Target: Zinc finger ZPR1-type domain-containing protein, from Candidatus Marsarchaeota (the sequence may be one domain of it): MIDGIEVESWSTEEICPTCGLKGLELRHLVYKKDEGFELFIQVCPKCGFKEHEFMDVLQRGYVKYTIHVKRAEDYNTLIYRSPSGLITIPELGIEITPTSRTLPRITTIEGFMTEIRDRLLALFSPEEINSKIEKLNEALKGKLPITFVLEDKSGSSWVKPKEGTLVEKIR

Starting binder, a nanobody, numbered sequentially along the chain: QVQLQESGGGLVQPGGSLRLSCAASGTTIAYYFLGWYRQAPGKERELVASISSEGFSNYAESVEGRFTISRDNVKNTLYLQMNSLKPEDTAMYYCRDFTTDSWGQGTQVTVSS

The two are predicted to dock like this:
């Protein structure tokens, strides 16, 4: 059990897409305190394959989290973005709108920021994007405060901040 | 192959709003990486906003918080909603399909003081 998260596991008859082993393990992560969450994760017990961030089975109505990222610890804030989660970082001019192909994702703000940087570098020439990459790198070094906004019409997304991290929530 | 046509430009006062449209023909834009660029007289063409097939939008610092890029797959149209317009936004605006590297002909936006 991790910080009030209950984990249940059982074998399935699903076949691992990486190694072919029949018997993927399904893990159910439940946090029932306050707003709560439920996630399903598939894990291969042989090769370690993981299918992360399963669909939340509960509809909870609109939610908006505004996370003020100023300190190094704030970047360790854990985020679950459901398939309907909208991410906005106004200081960096970034918006990630959900589509039919959006996969559920759990990672830290640092993890999301690093992915955003990698996406920008893959999509644009250096001349088009250098100033934004510099701002993003300054933010990751703690030199530029940012606002990380997560909105979700389904209400399935959640945020688990570190101590002292300022988070505003509207439900 | 894809043909892009901008519209919605015009003359507007500072603080006003305009909505640019880029109609696509010859294919659906639902799976395309698209963007808006602008070029003011005597300046280099600059990226204003982009949107990927996966919904990732990127805005230039000069327009963040004021402009919104969006796509309507039913109408096969890319949009740029421009709010709180400033004289510095005066430029010819172009839509671009990054997938085919196609450009529209442009639509003029003029913000007069």
């Amino acid at each position: 059990m991790i910080d009030g998260i209950e984990v249940e596991s059982w074998s399935t008859e699903e076949i691992c897409p990486t190694c072919g082993l029949k018997g993927l393990e399904l893990r159910h992560l439940v946090y029932k305190k306050d707003e709560g969450f439920e996630l399903f994760i598939q894990v291969c017990p042989k090769c370690g394959f993981k299918e992360h961030e399963f669909m939340d089975v509960l509809q909870r109505g609109y939610v908006k989290y505004t996370i003020h990222v100023k300190r190094a610890e704030d970047y360790n804030t854990l985020i679950y973005r459901s398939p309907s989660g909208l991410i906005t970082i106004p200081e960096l001019g970034i918006e990630i709108t959900p589509t039919s192909r959006t996969l559920p994702r759990i990672t830290t703000i640092e993890g999301f920021m690093t992915e955003i940087r990698d996406r920008l570098l893959a999509l644009f020439s250096p001349e088009e994007i250098n100033s934004k990459i510099e701002k993003l790198n300054e933010a990751l070094k703690g030199k530029l405060p940012i606002t990380f906004v997560l909105e979700d019409k389904s209400g399935s997304s959640w945020v688990k901040p570190k101590e002292g991290t300022l988070v505003e929530k509207i439900r | 192959q894809v043909q892009l046509q901008e519209s919605g430009g015009g003359l507007v006062q500072p603080g006003g709003s305009l909505r640019l449209s880029c109609a696509a023909s010859g294919t659906t834009i639902a799976y395309y990486f698209l963007g808006w660029y602008r070029q003011a007289p005597g300046k280099e063409r600059e990226l204003v906003a982009s949107i990927s097939s996966e919904g990732f939008s990127n805005y230039a610092e000069s327009v963040e918080g004021r402009f919104t890029i969006s796509r309507d797959n039913v109408k096969n149209t890319l949009y740029l909603q421009m709010n709180s317009l400033k004289p510095e936004d005066t430029a010819m605006y172009y839509c671009r399909d990054f997938t085919t590297d196609s450009w529209g002909q442009g639509t003029q936006v003029t913000v007069s003081s």

The structures and every effect on binding below are computed, drawn from a structure prediction model's scoring of the interface; nothing here is measured.

## Trial 1: F56W

The edit replaces F56, in the binder's CDR2, with a larger aromatic residue. In the reference, here the starting design, F56 sits among the target's I94, I96, I116, R119, L120 and L123, a mostly greasy patch formed by a strand and a helix.

The candidate is predicted to bind worse than the reference, which stays as it is. The model gives no placement of W56 that can be trusted, so its new contacts can't be read. A likely reason is size: tryptophan is bulkier than phenylalanine, and the space between these residues may not admit it.

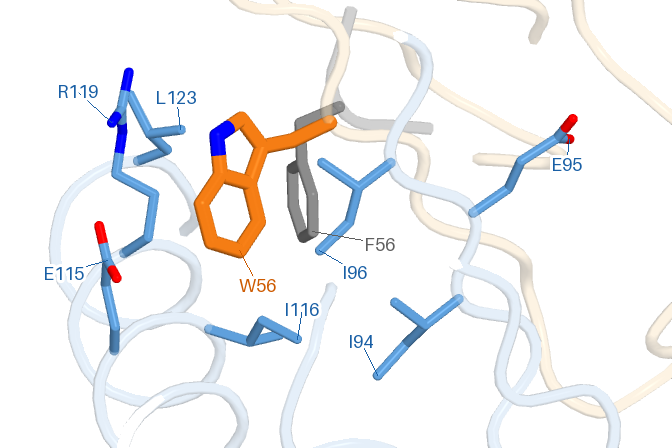
F56W in close-up, with the old side chain gray, the new one orange and the target's residues blue, among them I96, I116, R119 and L123. Throughout, dashed lines are the polar contacts of just the one model drawn; the text goes by what most predictions agree on, which may be fewer bonds.

## Trial 2: Y59I

Y59 lies near the end of CDR2. Its backbone pairs with the backbone of the target's G93 and also hydrogen-bonds to K132, while its side chain rests against G93 and hydrogen-bonds to E95. The edit puts isoleucine here, which is greasy but has no ring and no polar group.

The predicted effect is negative, and the reference is kept. I59 has no reliable modelled position. The loss of the aromatic ring probably matters, since isoleucine can't offer the same flat surface to G93.

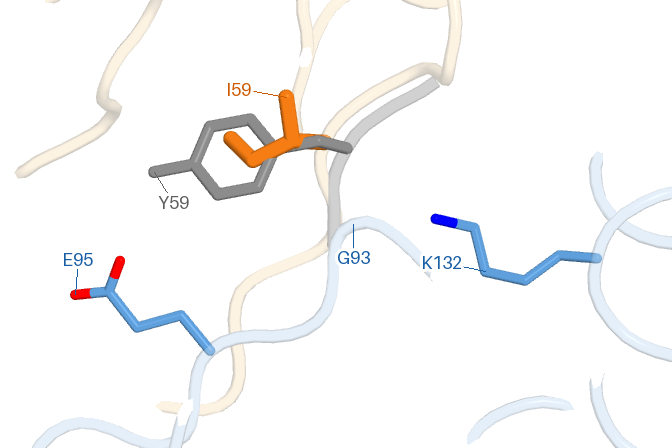
Y59I in close-up, with the target's G93, E95 and K132.

## Trial 3: S50I/S57E

Two CDR2 serines change together. S50 touches the target's F124. S57 pairs backbone to backbone with E95 on the target's strand and also lies against that residue. The edits make position 50 larger and greasy, and position 57 larger and negatively charged.

This candidate scores below the reference, which carries on unchanged. Neither new side chain is placed with confidence. Both are bulkier than serine, which may be the trouble where the binder runs close to the target, but the pair can't show which edit costs more.

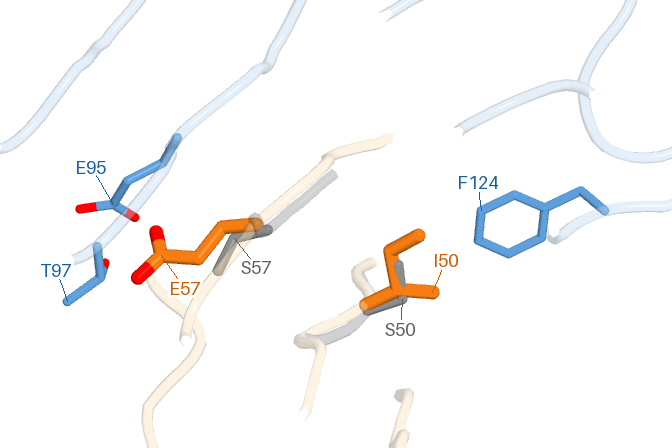
S50I and S57E laid onto the earlier design's pose, with the target's E95, T97 and F124.

## Trial 4: T28N

T28 is in CDR1 and has no steady contact with the target. The edit swaps one small polar residue for another, slightly larger one.

The candidate is predicted to bind worse, so the reference stands. N28 isn't confidently placed either. With no contact at this position before the edit, the interface offers no explanation for the drop.

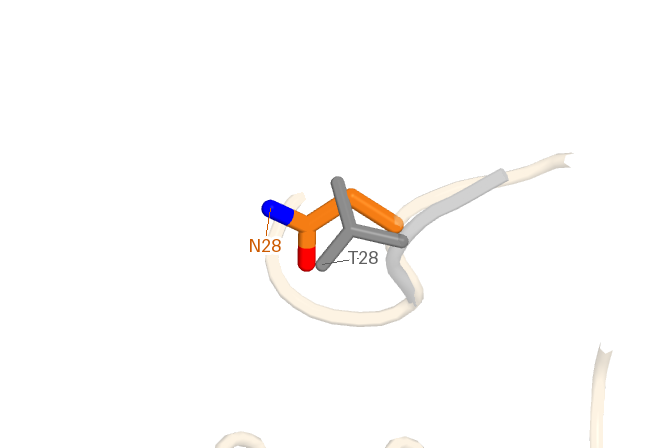
T28N laid onto the earlier design's pose, where no target residue is close enough to be drawn.

## Trial 5: N58I

N58, in CDR2, lies against L120 and K132 on the target's helices and hydrogen-bonds to K132. The edit gives up that polar side chain for a greasy, branched one.

The edit is predicted to boost binding by a large margin, and I58 becomes part of the reference. The new side chain still rests on L120 and K132 and now reaches F124 as well; the hydrogen bond to K132 is gone. Isoleucine probably suits this spot because L120 and F124 are themselves greasy, and that appears to outweigh the lost hydrogen bond.

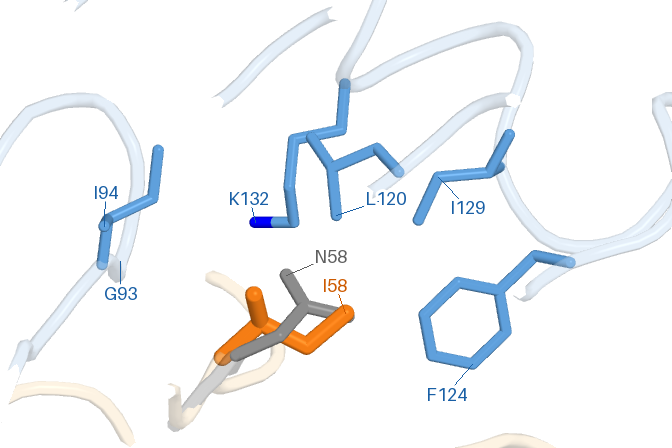
N58I in close-up, with the target's L120, F124 and K132 among the residues drawn.

## Trial 6: Y31S/S57W

Y31, in CDR1, lies against the target's R101. S57 has its backbone pairing with E95 and some contact with the same residue. The edits shrink position 31 to serine and place a large aromatic residue at position 57.

The candidate scores far below the reference, and neither edit is kept. The model settles on no dependable position for S31 or W57. Tryptophan is much larger than the serine it replaces, which may disturb the close approach to E95, but the loss of Y31 could contribute too.

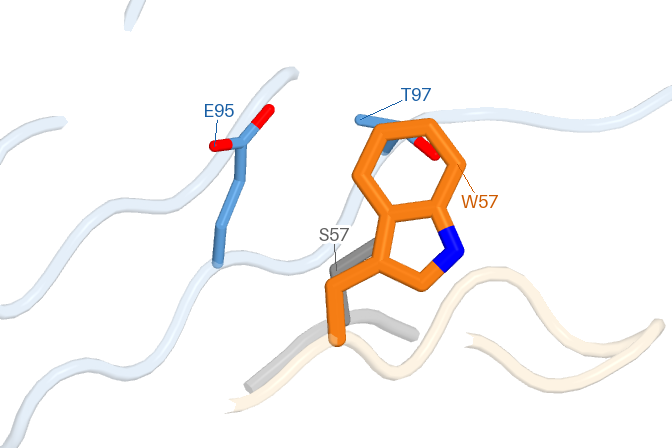
S57W in close-up, with the target's E95 and T97.

## Trial 7: E54D

E54, in CDR2, forms a salt bridge with R119 on the target's helix. Aspartate carries the same negative charge on a side chain one carbon shorter.

The predicted effect is positive, and D54 joins the reference. The salt bridge with R119 is still there after the edit. Keeping the charge explains why the contact survives, but not why the score rises; the contacts leave that gain unexplained.

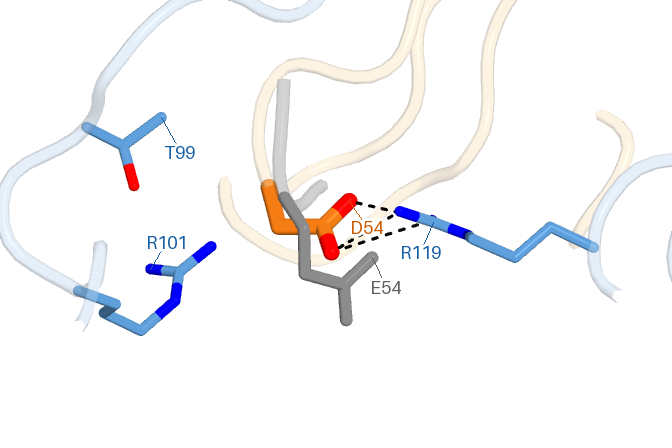
E54D in close-up, with the target's T99, R101 and R119.

## Trial 8: Y59K

The edit returns to Y59, whose backbone bonds to G93 and K132 and whose side chain touches G93 and hydrogen-bonds to E95. Lysine brings a long, flexible, positively charged side chain in place of the ring.

The candidate is predicted to bind worse than the reference, which is retained. K59 keeps both backbone links and still lies against G93, but the hydrogen bond to E95 disappears. Nearby, the side chain of S57 gains a hydrogen bond to the backbone of E95 while S57 loses its packing there. As with isoleucine, the missing aromatic ring is a plausible cause.

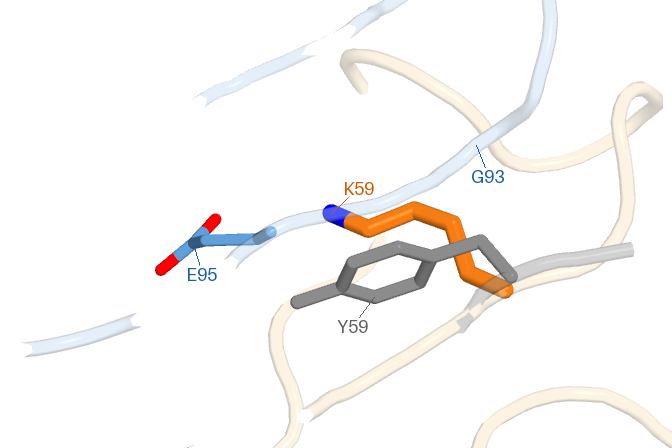
Y59K in close-up, with the target's G93 and E95.

## Trial 9: Y31E/G55L

Y31 in CDR1 now makes only marginal contact with the target's R101. G55, in CDR2, pairs backbone to backbone with T97 at the end of the target's strand and has no side chain to add. The edits introduce a negative charge at position 31 and a greasy side chain at position 55.

Together they are predicted to boost binding, and both are carried forward. E31 touches R101 as lightly as Y31 did. L55 keeps the backbone pairing and adds contact with T97 and T99, while S57 loses its packing against E95. The added surface from leucine may account for some of the gain, but the edits were never separated, so the credit can't be assigned.

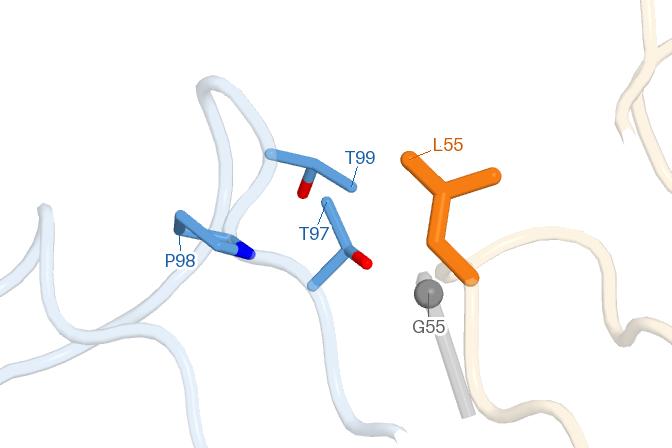
G55L in close-up, with the target's T97, P98 and T99.

## Trial 10: F98Y

F98, in CDR3, rests on the target's F124. Tyrosine keeps the aromatic ring and adds a hydroxyl.

The candidate scores level with the reference, and F98 is kept. Y98 still lies against F124, and S50 also comes into contact with that residue. The shared ring likely explains the even result, with the hydroxyl bringing no clear benefit.

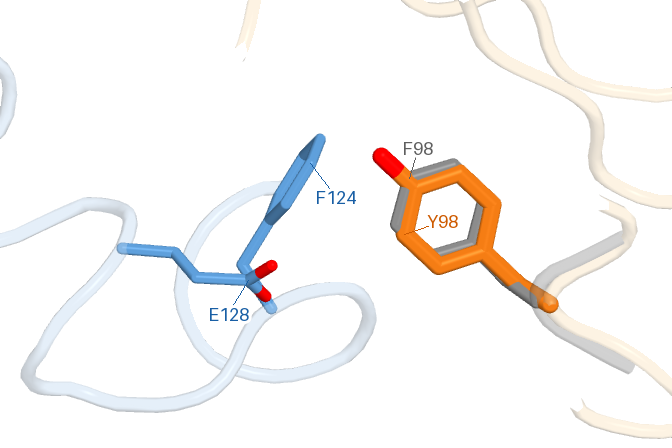
F98Y in close-up, with the target's F124 and E128.

## Trial 11: S50Y

S50, in CDR2, has only a faint contact with the target's F124. Here it becomes a large aromatic residue, with no other edit alongside.

The edit is predicted to diminish binding, and the reference doesn't change. Y50 does gain contacts, with L123 and F124, but F33 in the binder's CDR1 loses its own contacts with those same two residues. The new ring seems to take F33's place rather than add to it, probably because there isn't room for both.

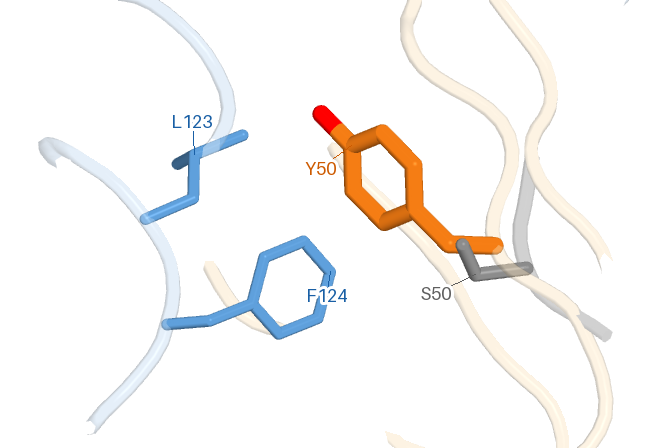
S50Y in close-up, with the target's L123 and F124.

## Trial 12: Y59N

In the current reference, Y59 bonds through its backbone to the target's G93 and K132, and its side chain lies against G93. Asparagine is polar, much smaller and has no ring.

The candidate scores far below the reference, which is kept. N59 retains both backbone bonds but no longer packs on G93; S50 picks up contact with F124. The backbone links alone evidently don't hold up the score, and the likely loss is the aromatic surface.

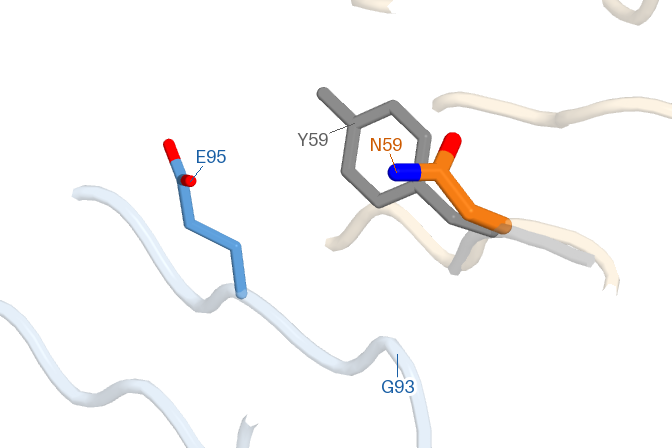
Y59N in close-up, with the target's G93 and E95.

## Trial 13: E31Q/S57H

E31, in CDR1, only grazes the target's R101, and S57 pairs with E95 through its backbone. One edit removes the charge at position 31 while keeping nearly the same size; the other puts a larger ring at position 57.

The predicted effect is strongly negative, and the reference keeps E31 and S57. Neither replacement has a trustworthy position in the model. Histidine's greater size beside E95 may be to blame, but the removal of E31's charge can't be ruled out.

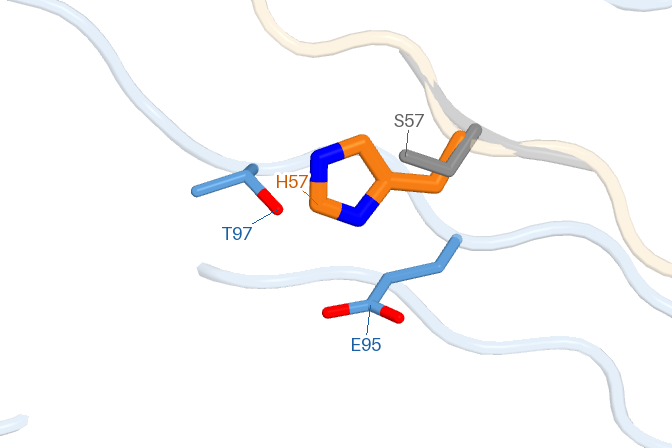
S57H in close-up, with the target's E95 and T97.

## Trial 14: S52Y

S52, in CDR2, hydrogen-bonds to R119, the same target residue that D54 engages. Tyrosine keeps a hydroxyl but is far larger.

The candidate is predicted to bind much worse, and S52 stays. Y52 can't be placed with confidence. Its bulk is the probable problem, since the position now has to hold a ring where a very small side chain was.

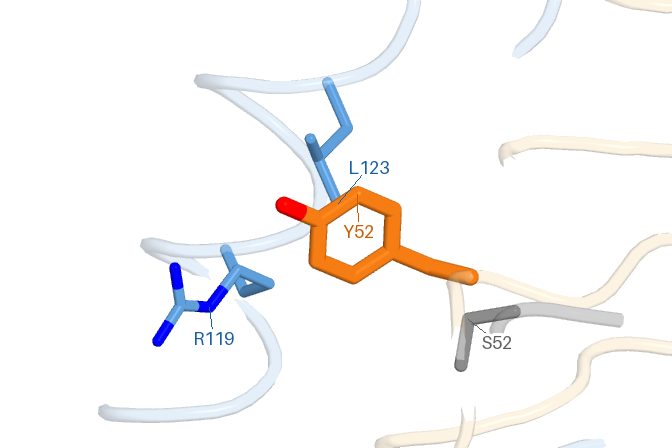
S52Y in close-up, with the target's R119 and L123.

## Trial 15: S52Q

At the same position, glutamine replaces the serine that hydrogen-bonds to R119. It is polar and longer, though smaller than tyrosine.

The candidate scores below the reference, so serine remains. Q52 still hydrogen-bonds to R119 and even adds contact with L123, so the contacts themselves don't explain the drop. Extra size at a tight position is again a possible reason.

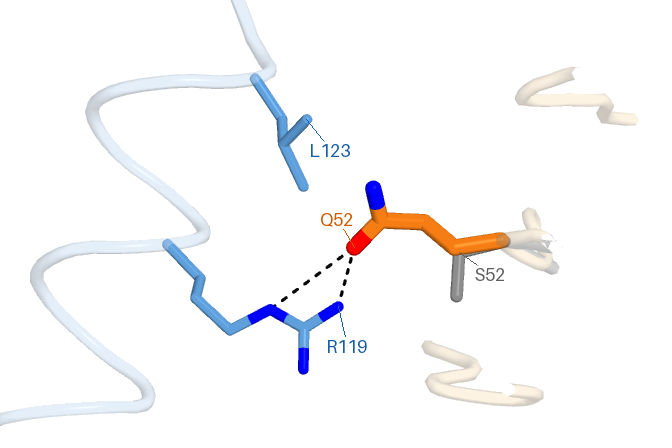
S52Q in close-up, with the target's R119 and L123.

## Trial 16: L55F/S57Y

L55 pairs through its backbone with the target's T97 and lies against T97 and T99. S57 pairs through its backbone with E95. Both CDR2 edits bring in aromatic rings.

Predicted binding falls sharply, and neither edit is adopted. The model offers no firm position for F55 or Y57. Added bulk along this stretch is a reasonable suspect, but the result doesn't reveal which ring does the harm.

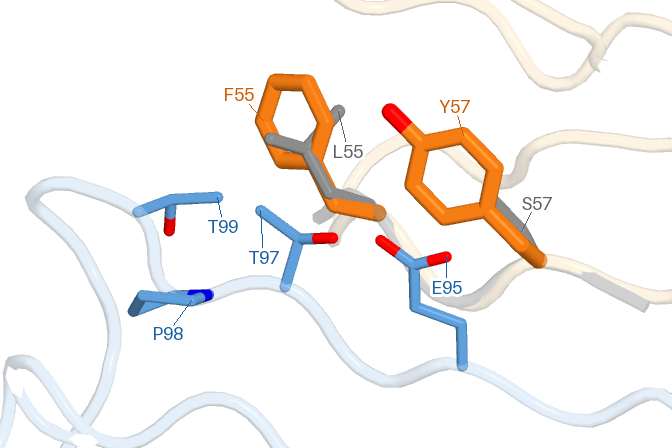
L55F and S57Y in close-up, with the target's E95, T97, P98 and T99.

## Trial 17: S52I

S52 again gives up its place, this time to isoleucine. The serine hydrogen-bonds to the target's R119; the new side chain is greasy, branched and unable to form such a bond.

The candidate scores far below the reference, which retains S52. I52 has no dependable placement. Like the tyrosine and glutamine tried here, it is larger than serine, and that shared feature may underlie all three losses.

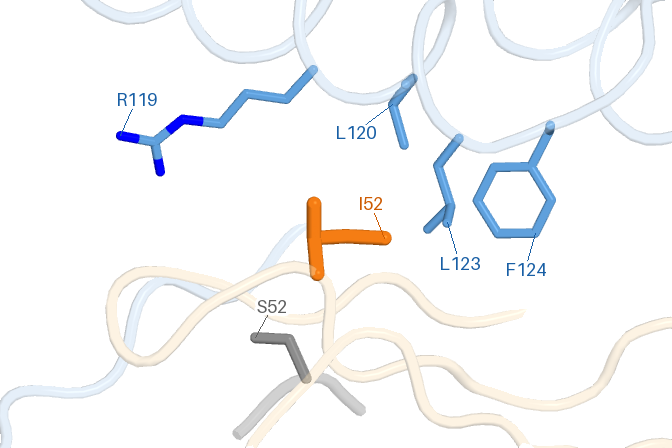
S52I in close-up, with the target's R119, L120, L123 and F124.

## Trial 18: R96E

R96, in CDR3, forms a salt bridge with E128 on the target's helix. The edit reverses its charge, from positive to negative.

The edit is predicted to diminish binding by a wide margin, and R96 is kept. E96 has no steady contact with the target. Elsewhere, S52 loses its hydrogen bond to R119 and F98 its contact with F124. The likely cause is repulsion: two negative charges now face each other where opposite charges had paired.

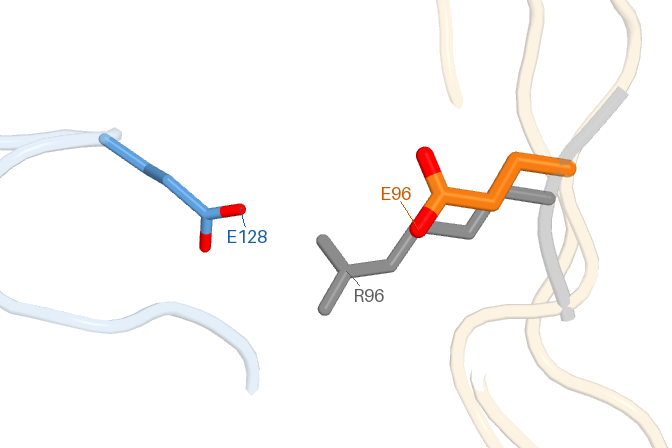
R96E in close-up, with the target's E128.

## Best design and what this target wants

The best design is the reference left after R96E. It differs from the starting binder by Y31E, E54D, G55L and N58I, and is predicted to bind far better: QVQLQESGGGLVQPGGSLRLSCAASGTTIAEYFLGWYRQAPGKERELVASISSDLFSIYAESVEGRFTISRDNVKNTLYLQMNSLKPEDTAMYYCRDFTTDSWGQGTQVTVSS

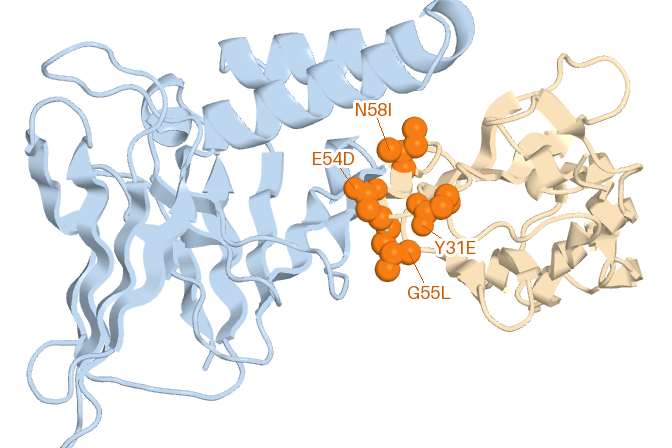
The whole final complex, with the target pale blue, the binder pale orange and the side chains that differ from the start shown as orange spheres.

The predictions favor a binder whose CDR2 lines the target's strand from G93 to T97 and reaches the neighboring helices. Position 56 carries much of the contact and favors phenylalanine; the larger tryptophan scores worse. Position 58 favors a greasy side chain against L120 and F124, and N58I, made alone, is the clearest gain. Position 59 favors tyrosine: isoleucine, lysine and asparagine all score worse, even where backbone bonds survive.

Charge should complement the target. A negative residue at 54 pairs with R119, with aspartate preferred over glutamate, and a positive one at 96 pairs with E128. Reversing the charge at 96 is best avoided.

Serine is favored at 50, 52 and 57, where every larger replacement scores worse. The evidence is firmest at 52, where all three edits were made alone; at 57 each came with another edit. Position 98 accepts phenylalanine or tyrosine against F124. Leucine at 55 and glutamate at 31 arrived together in a better candidate, so their separate worth remains open. T28 is better left alone, for reasons the contacts don't show.

Whether any of these designs binds in reality is unknown.